The binder covers a patch of acyl carrier protein (ACP) from Paenibacillaceae where helices and the adjoining loops present nonpolar side chains alongside charged ones. It is a helical minibinder of 90 residues, and it meets this surface with its first two helices.

Target sequence: MTEIRKQIGSILSEVLNTPIPPQGNPKRGELPNWDSLKHMELILRLEEQFDVRFSIREVAGIQSLDDIARIIEVKS

Starting binder sequence: SAQKQMDEAVEIFDKLADKVPKKERAKVLGIMAELARLREAGAPAEAFLNTRAQLLKVVKGANVPESIKKSSEKAINVFVKLAIKEAEAN

The predicted pose of the binder on its target:
């Protein structure tokens, strides 16, 4: 588990108020509390933590922790 | 082509999202991402038109230059028109 993935998981857990399994790949379809409001809160938190900006296609396309990690790794 | 015009509109959307103050960014991105989701879902025209109205209202009130507002409003209208046409063709 990379440090980036660990940080993403921590942020996601805080936003959703839900424990995130270690080394898991939580998906929006599996977490019903991951609604549109929580998604945008998550995006804002990630932009602040990693000093990145997500595009609209990226925001719409993020469906899992893996998706987030992939995008942040490309941007950093 | 219609796909090219919609891609160009999304580039303008990204520029708007980058220019709005930080406190407006999540709201703008969220509504624009909803348009993209509606397009993928093949949503009915009413859903697009409701979301368009929401986004135009946000753009009108945004703290950005007038030229950015005008280009964004044009891009929103082009995207929605073409997305509705695309959904109705399927």
């Amino acid at each position: 588990m990379t440090e980036i993935r660990k940080q993403i998981g921590s942020i996601l857990s805080e936003v959703l108020n839900t424990p995130i399994p270690p080394q898991g790949n939580p998906k929006r379809g599996e977490l019903p509390n991951w609604d549109s409001l929580k998604h945008m809160e998550l995006i804002l938190r990630l932009e602040e933590q990693f000093d990145v900006r997500f595009s609209i296609r990226e925001v719409a396309g993020i469906q899992s922790l893996d998706d987030i990690a992939r995008i942040i790794e490309v941007k950093s | 082509s219609a796909q090219k015009q919609m891609d160009e509109a999304v580039e303008i959307f990204d520029k708007l999202a980058d220019k709005v103050p930080k406190k407006e960014r999540a709201k703008v991105l969220g509504i624009m991402a909803e348009l993209a989701r509606l397009r993928e879902a093949g949503a009915p025209a009413e859903a697009f038109l409701n979301t368009r109205a929401q986004l135009l209202k946000v753009v009108k009130g945004a703290n950005v230059p007038e030229s950015i507002k005008k280009s964004s409003e044009k891009a929103i209208n082009v995207f929605v028109k073409l997305a509705i046409k695309e959904a109705e063709a399927n």

All structures and binding outcomes here are predictions, with no experimental measurements behind them. Each round compares one substitution in the binder with the reference, the best design so far, which at first is the starting design.

In round 1, L to A at position 29 is a large loss for predicted binding. In the reference, this helix 2 leucine rests against the target's I56 and V59, whereas the alanine variant cannot be placed on the target with confidence. The short side chain probably leaves a nonpolar gap unfilled. L29 stays.

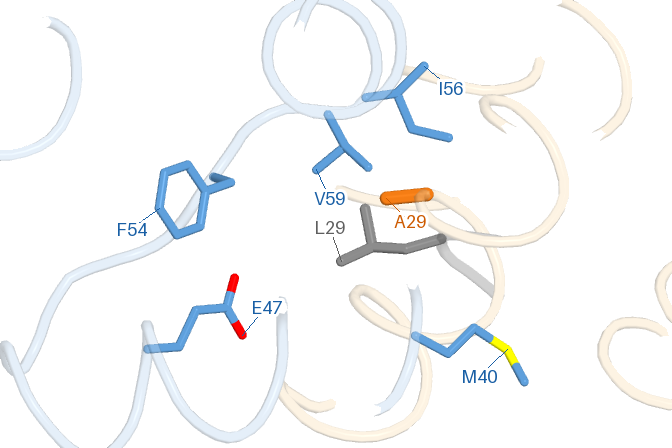
L to A at binder position 29, with the old side chain in gray, the new one in orange, and target residues M40, E47, F54, I56 and V59 in blue. Here and below, any dashes link polar atoms that lie close in one sampled model; the text follows the consensus of the predictions, so the two can differ.

Round 2 changes F to L at position 13, and the prediction is, in short, far better. The phenylalanine in helix 1 lies against the target's I56, while leucine only grazes it. A thinner contact does not explain so large a gain. The L13 design becomes the reference.

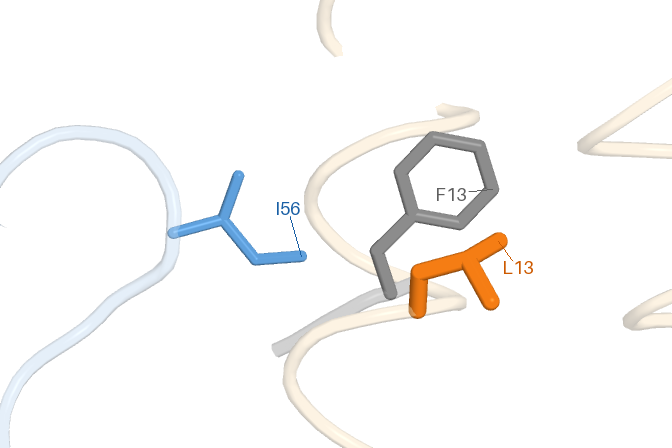
F to L at binder position 13, beside target I56.

In round 3, R to E at position 37 moves predicted binding essentially nowhere. The arginine in helix 2 has no steady partner on the target, and glutamate forms a salt bridge with the target's R28. The cost of drawing both charges away from water may offset their attraction. R37 is retained.

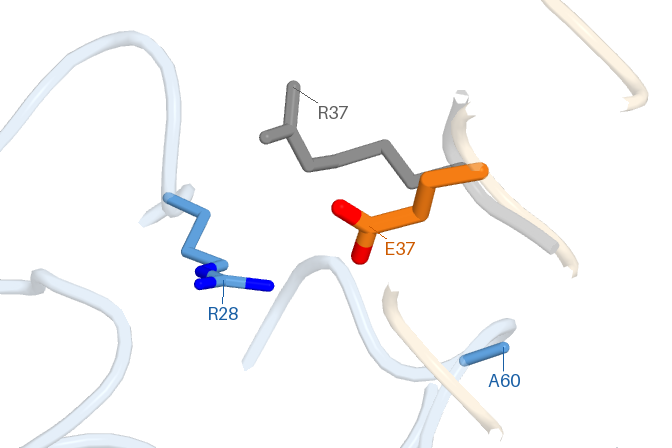
R to E at binder position 37, with target R28 and A60.

After D to E at position 18 in round 4, modelled binding is reduced. The aspartate in helix 1 forms a salt bridge with the target's R53, which glutamate hardly contacts, and the bridge from binder K22 to target E48 also disappears. Since the charge is the same, the extra methylene group probably spoils the geometry. D18 stays.

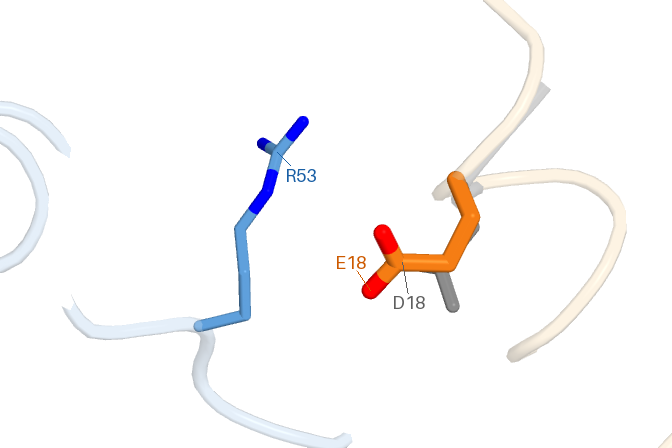
D to E at binder position 18, beside target R53.

In round 5, A to V at position 36 is a gain for predicted binding. Alanine at this helix 2 site scarcely reaches the target's A60, but valine sits against it, and its added methyl groups plausibly bury more nonpolar surface. Binder R37 now meets A60 too, although it also approaches the like charge of target R28. V36 joins L13 in the reference.

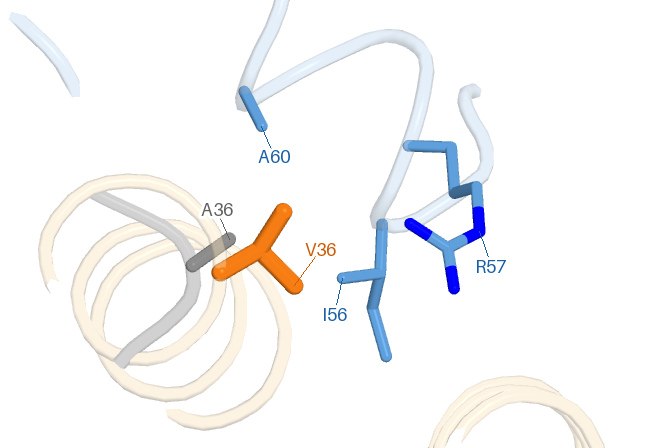
A to V at binder position 36, with target I56, R57 and A60.

For K to P at position 22 in round 6, the one-word prediction is better. The lysine contacts the target's L44 and forms a salt bridge with its E48, while proline merely brushes L44. Elsewhere, binder R25 settles against target E47 and binder I31 against target M40. Proline restricts the backbone and is often tolerated near the start of a helix, so it may seat helix 2 more favorably. P22 is carried forward.

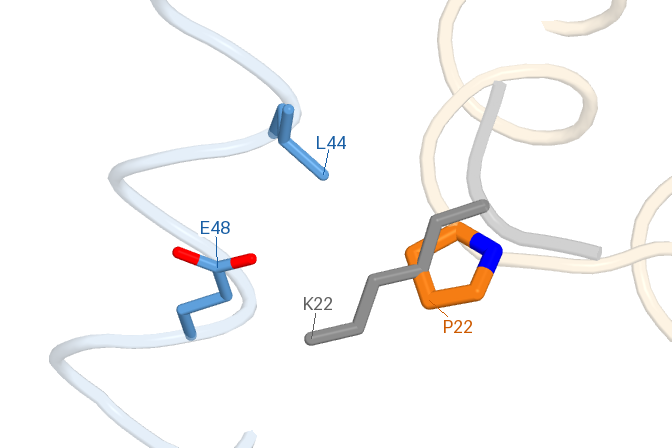
K to P at binder position 22, with target L44 and E48.

In round 7, G to E at position 61 pushes computed binding neither up nor down to any real degree. This site is in helix 3, and neither residue makes lasting contact with the target, which is consistent with the result. The reference keeps G61.

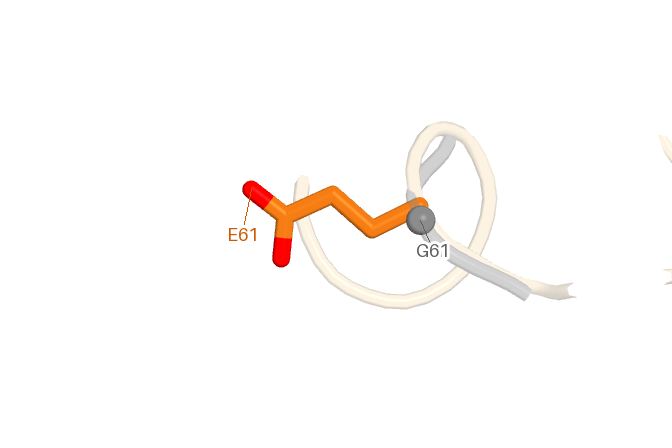
G to E at binder position 61, with no target residue near enough to draw.

Predicted binding after R to I at position 37, in round 8, is about unchanged. Isoleucine preserves the contact with the target's A60 and removes the positive charge near its R28. Taken with the glutamate of round 3, this suggests that charge matters little here. R37 remains.

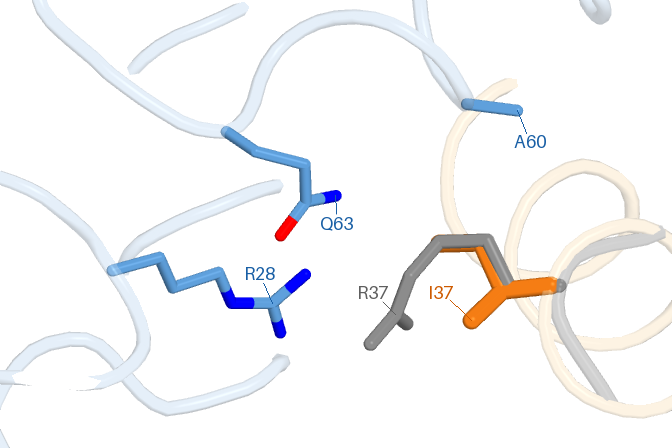
R to I at binder position 37, with target R28, A60 and Q63.

In round 9, V to M at position 10 is predicted to be binding-neutral. Both side chains reach from helix 1 to the target's I56 and R57, although binder R37 loses its contact with target A60 in the variant. Either nonpolar residue appears to serve, and V10 is kept.

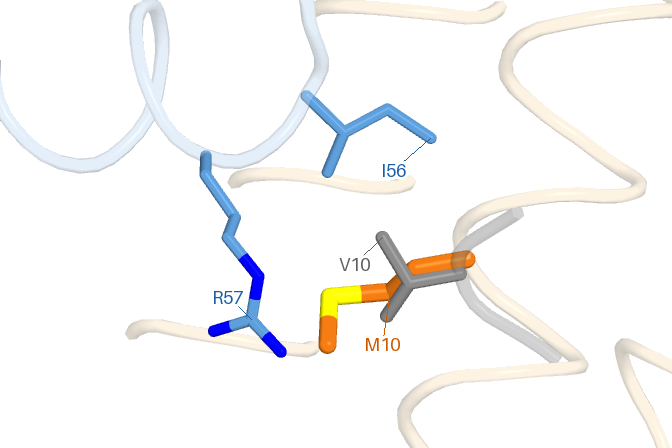
V to M at binder position 10, with target I56 and R57.

Round 10 changes L to W at position 29, and the computed verdict is, briefly, far worse. Leucine now nestles among the target's F54, I56 and V59, while the tryptophan variant has no reliable bound arrangement. With alanine also faring badly, the site seems to need a close match in size and shape, which the bulky indole ring would overshoot. L29 stays.

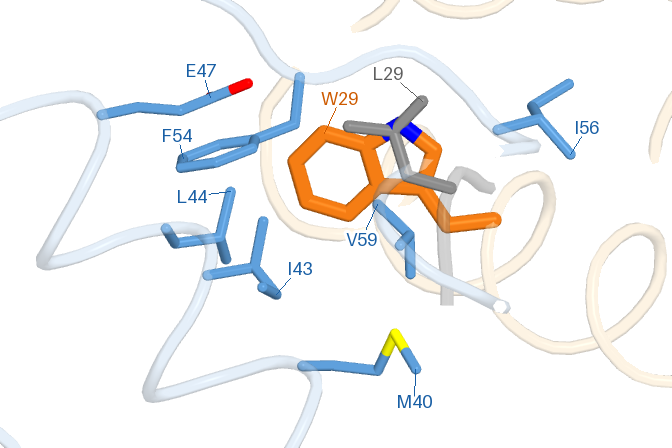
L to W at binder position 29, among target residues including F54, I56 and V59.

In round 11, L to F at position 13 leaves predicted binding roughly where it was. This reverses round 2, yet now both residues only skim the target's I56. The reference has since acquired V36 and P22, so the value of leucine probably depends on the surrounding sequence. L13 is retained.

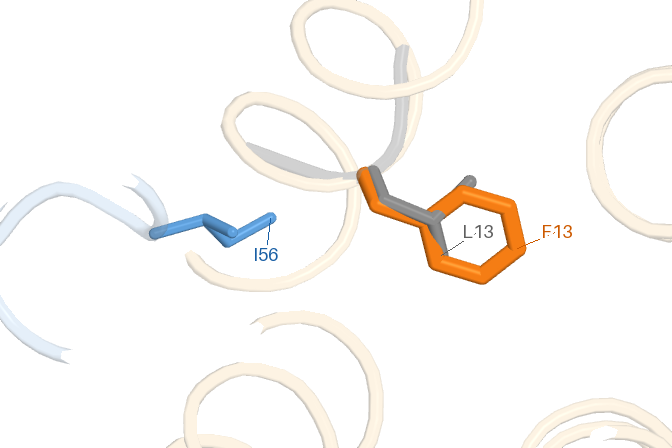
L to F at binder position 13, beside target I56.

After G to E at position 30 in round 12, modelled binding is much the same. The glycine in helix 2 makes only faint contact with the target's I43 and V59. Glutamate forms a salt bridge with target R28, hydrogen-bonds to target S36 and lies against target H39 and M40, while binder A26 also gains contact with M40. The cost of partly burying a charge may cancel these additions. G30 stays.

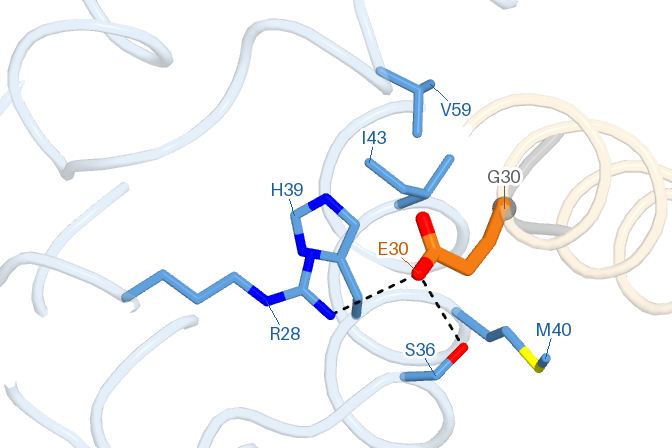
G to E at binder position 30, with target residues including R28, S36, H39 and M40.

In round 13, A to G at position 26 is a large loss for predicted binding. The alanine in helix 2 presses on the target's L44, whereas glycine hardly reaches L44 or M40. Binder L29 gains contact with M40, but the packing of binder R25 on target E47 and of binder I31 on M40 is lost. Removing the methyl group probably both opens a gap and loosens the helix. A26 is kept.

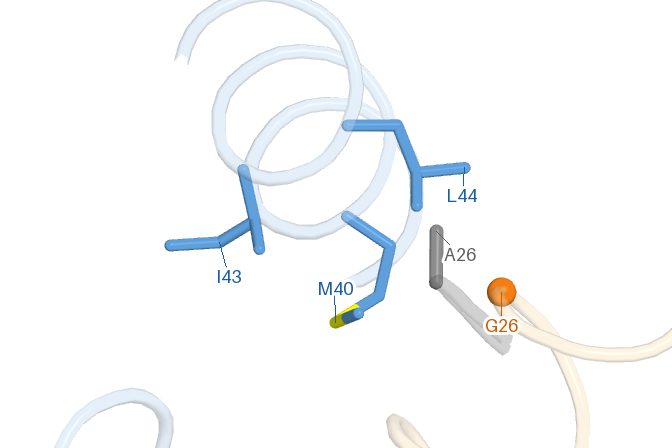
A to G at binder position 26, with target M40, I43 and L44.

The prediction for R to I at position 25, in round 14, can be summed up as far worse. From helix 2, the arginine forms a salt bridge with the target's E47, hydrogen-bonds to the backbone of its F54, and lies along E47 and target R53 despite the latter's like charge. The isoleucine variant yields no trustworthy complex, probably because a short hydrocarbon can supply neither polar interaction. R25 remains.

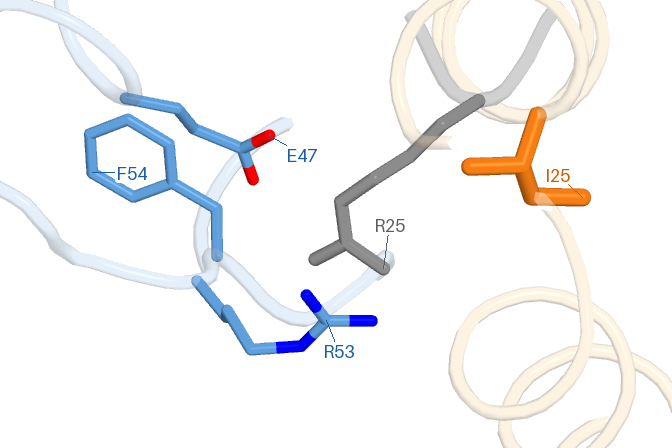
R to I at binder position 25, with the variant laid onto the reference's pose beside target E47, R53 and F54.

In round 15, A to I at position 26 pushes expected binding downward. Isoleucine contacts the target's M40 as well as L44, but binder R25 again loses its packing on target E47, as does binder I31 on M40. The larger side chain may gain its own contact by displacing its neighbors. The reference keeps A26.

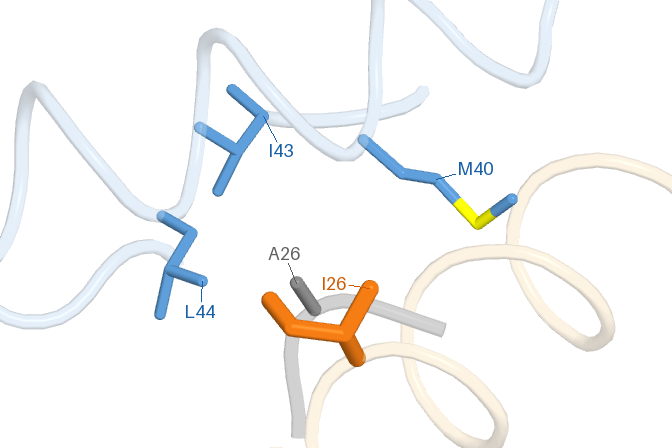
A to I at binder position 26, with target M40, I43 and L44.

Computed binding after A to F at position 26, in round 16, is greatly reduced. The ring also meets the target's M40 and L44, with the same losses at binder R25 and I31, and now binder L29 parts from target V59. Alanine seems to fit a narrow space that glycine underfills and larger residues wedge open. It stays.

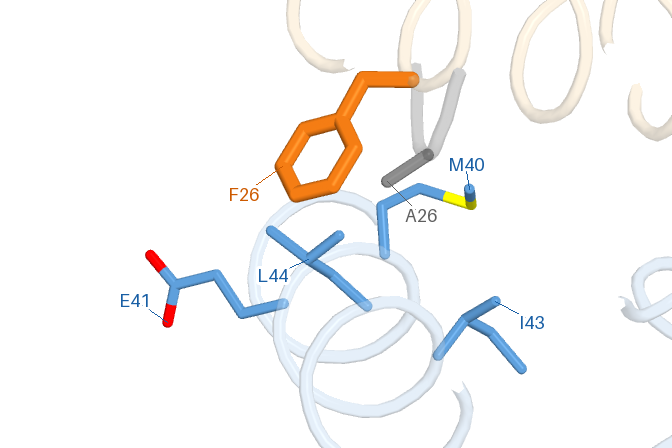
A to F at binder position 26, with target M40, E41, I43 and L44.

In round 17, G to W at position 30 is a loss for predicted binding. Where glycine lightly touches the target's I43 and V59, tryptophan leans on its S36 and M40. Binder K27 gains contact with M40, but binder I31 loses it, and binder A26 leaves target L44. Since glutamate is tolerated here, the likely problem is the rigid bulk of the ring. G30 is retained.

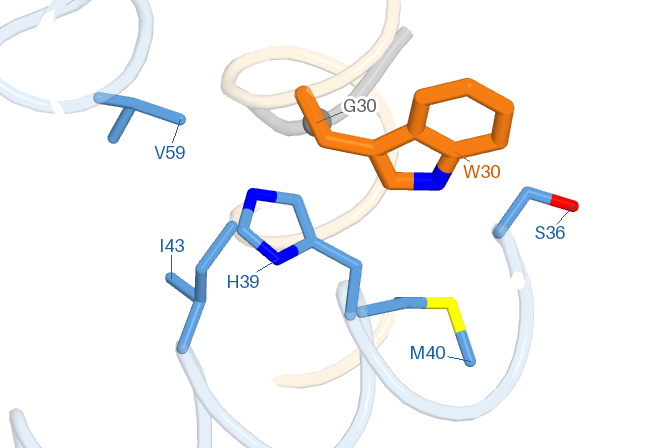
G to W at binder position 30, with target S36, H39, M40, I43 and V59.

Round 18 changes A to I at position 33, and the prediction is, simply put, far worse. Both residues reach from helix 2 to the target's V59 and A60. Farther away, binder L29 gains contact with target M40, but binder D18 loses its salt bridge to target R53, and binder R25 no longer lies snugly against target E47 or R53. The added bulk may tilt the binder. A33 stays.

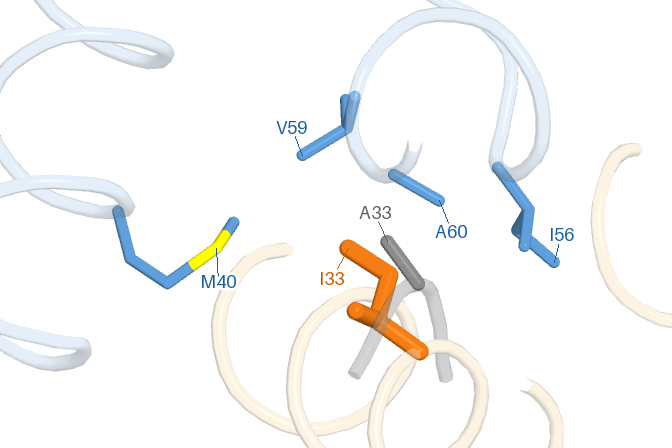
A to I at binder position 33, with target M40, I56, V59 and A60.

The best design overall is the reference set in round 6, which carries F to L at position 13, K to P at position 22 and A to V at position 36. Its predicted binding is far better than that of the starting design, and its interface is modelled with confidence.

Final binder sequence: SAQKQMDEAVEILDKLADKVPPKERAKVLGIMAELVRLREAGAPAEAFLNTRAQLLKVVKGANVPESIKKSSEKAINVFVKLAIKEAEAN

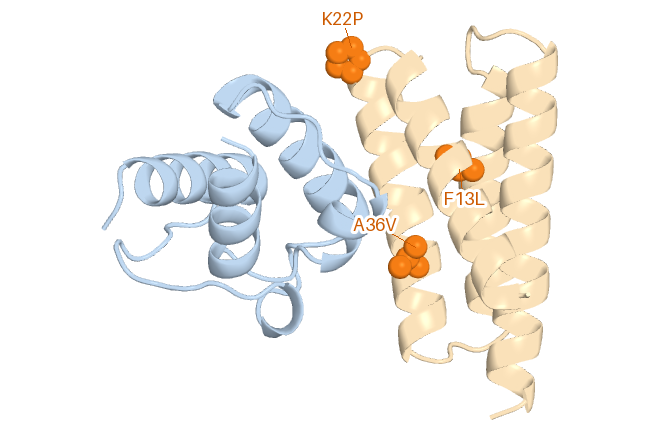
The whole final complex, with the target in pale blue, the binder in pale orange and the side chains that differ from the start as orange spheres.

Against this target, the predictions favor a closely fitted nonpolar face on helix 2: leucine at position 29 against the target's F54, I56 and V59, alanine at 26 against its L44, alanine at 33 against its V59 and A60, and valine at 36 over A60. Proline is preferred to lysine at 22, while the advantage of leucine at 13 depends on context. The favored polar anchors are arginine at 25, for the target's E47 and F54 backbone, and aspartate at 18, for its R53. Binder D7, D14, I31 and M32 also contact the target, but their importance is untested.

Binder positions 10, 37 and 61 tolerate the substitutions tried, and new salt bridges to the target's R28 bring no predicted benefit. The predictions weigh against a much smaller or larger residue at 29, glycine at 26, added bulk at 26 or 33, tryptophan at 30, and any of the tested replacements for the polar anchors at 18 and 25.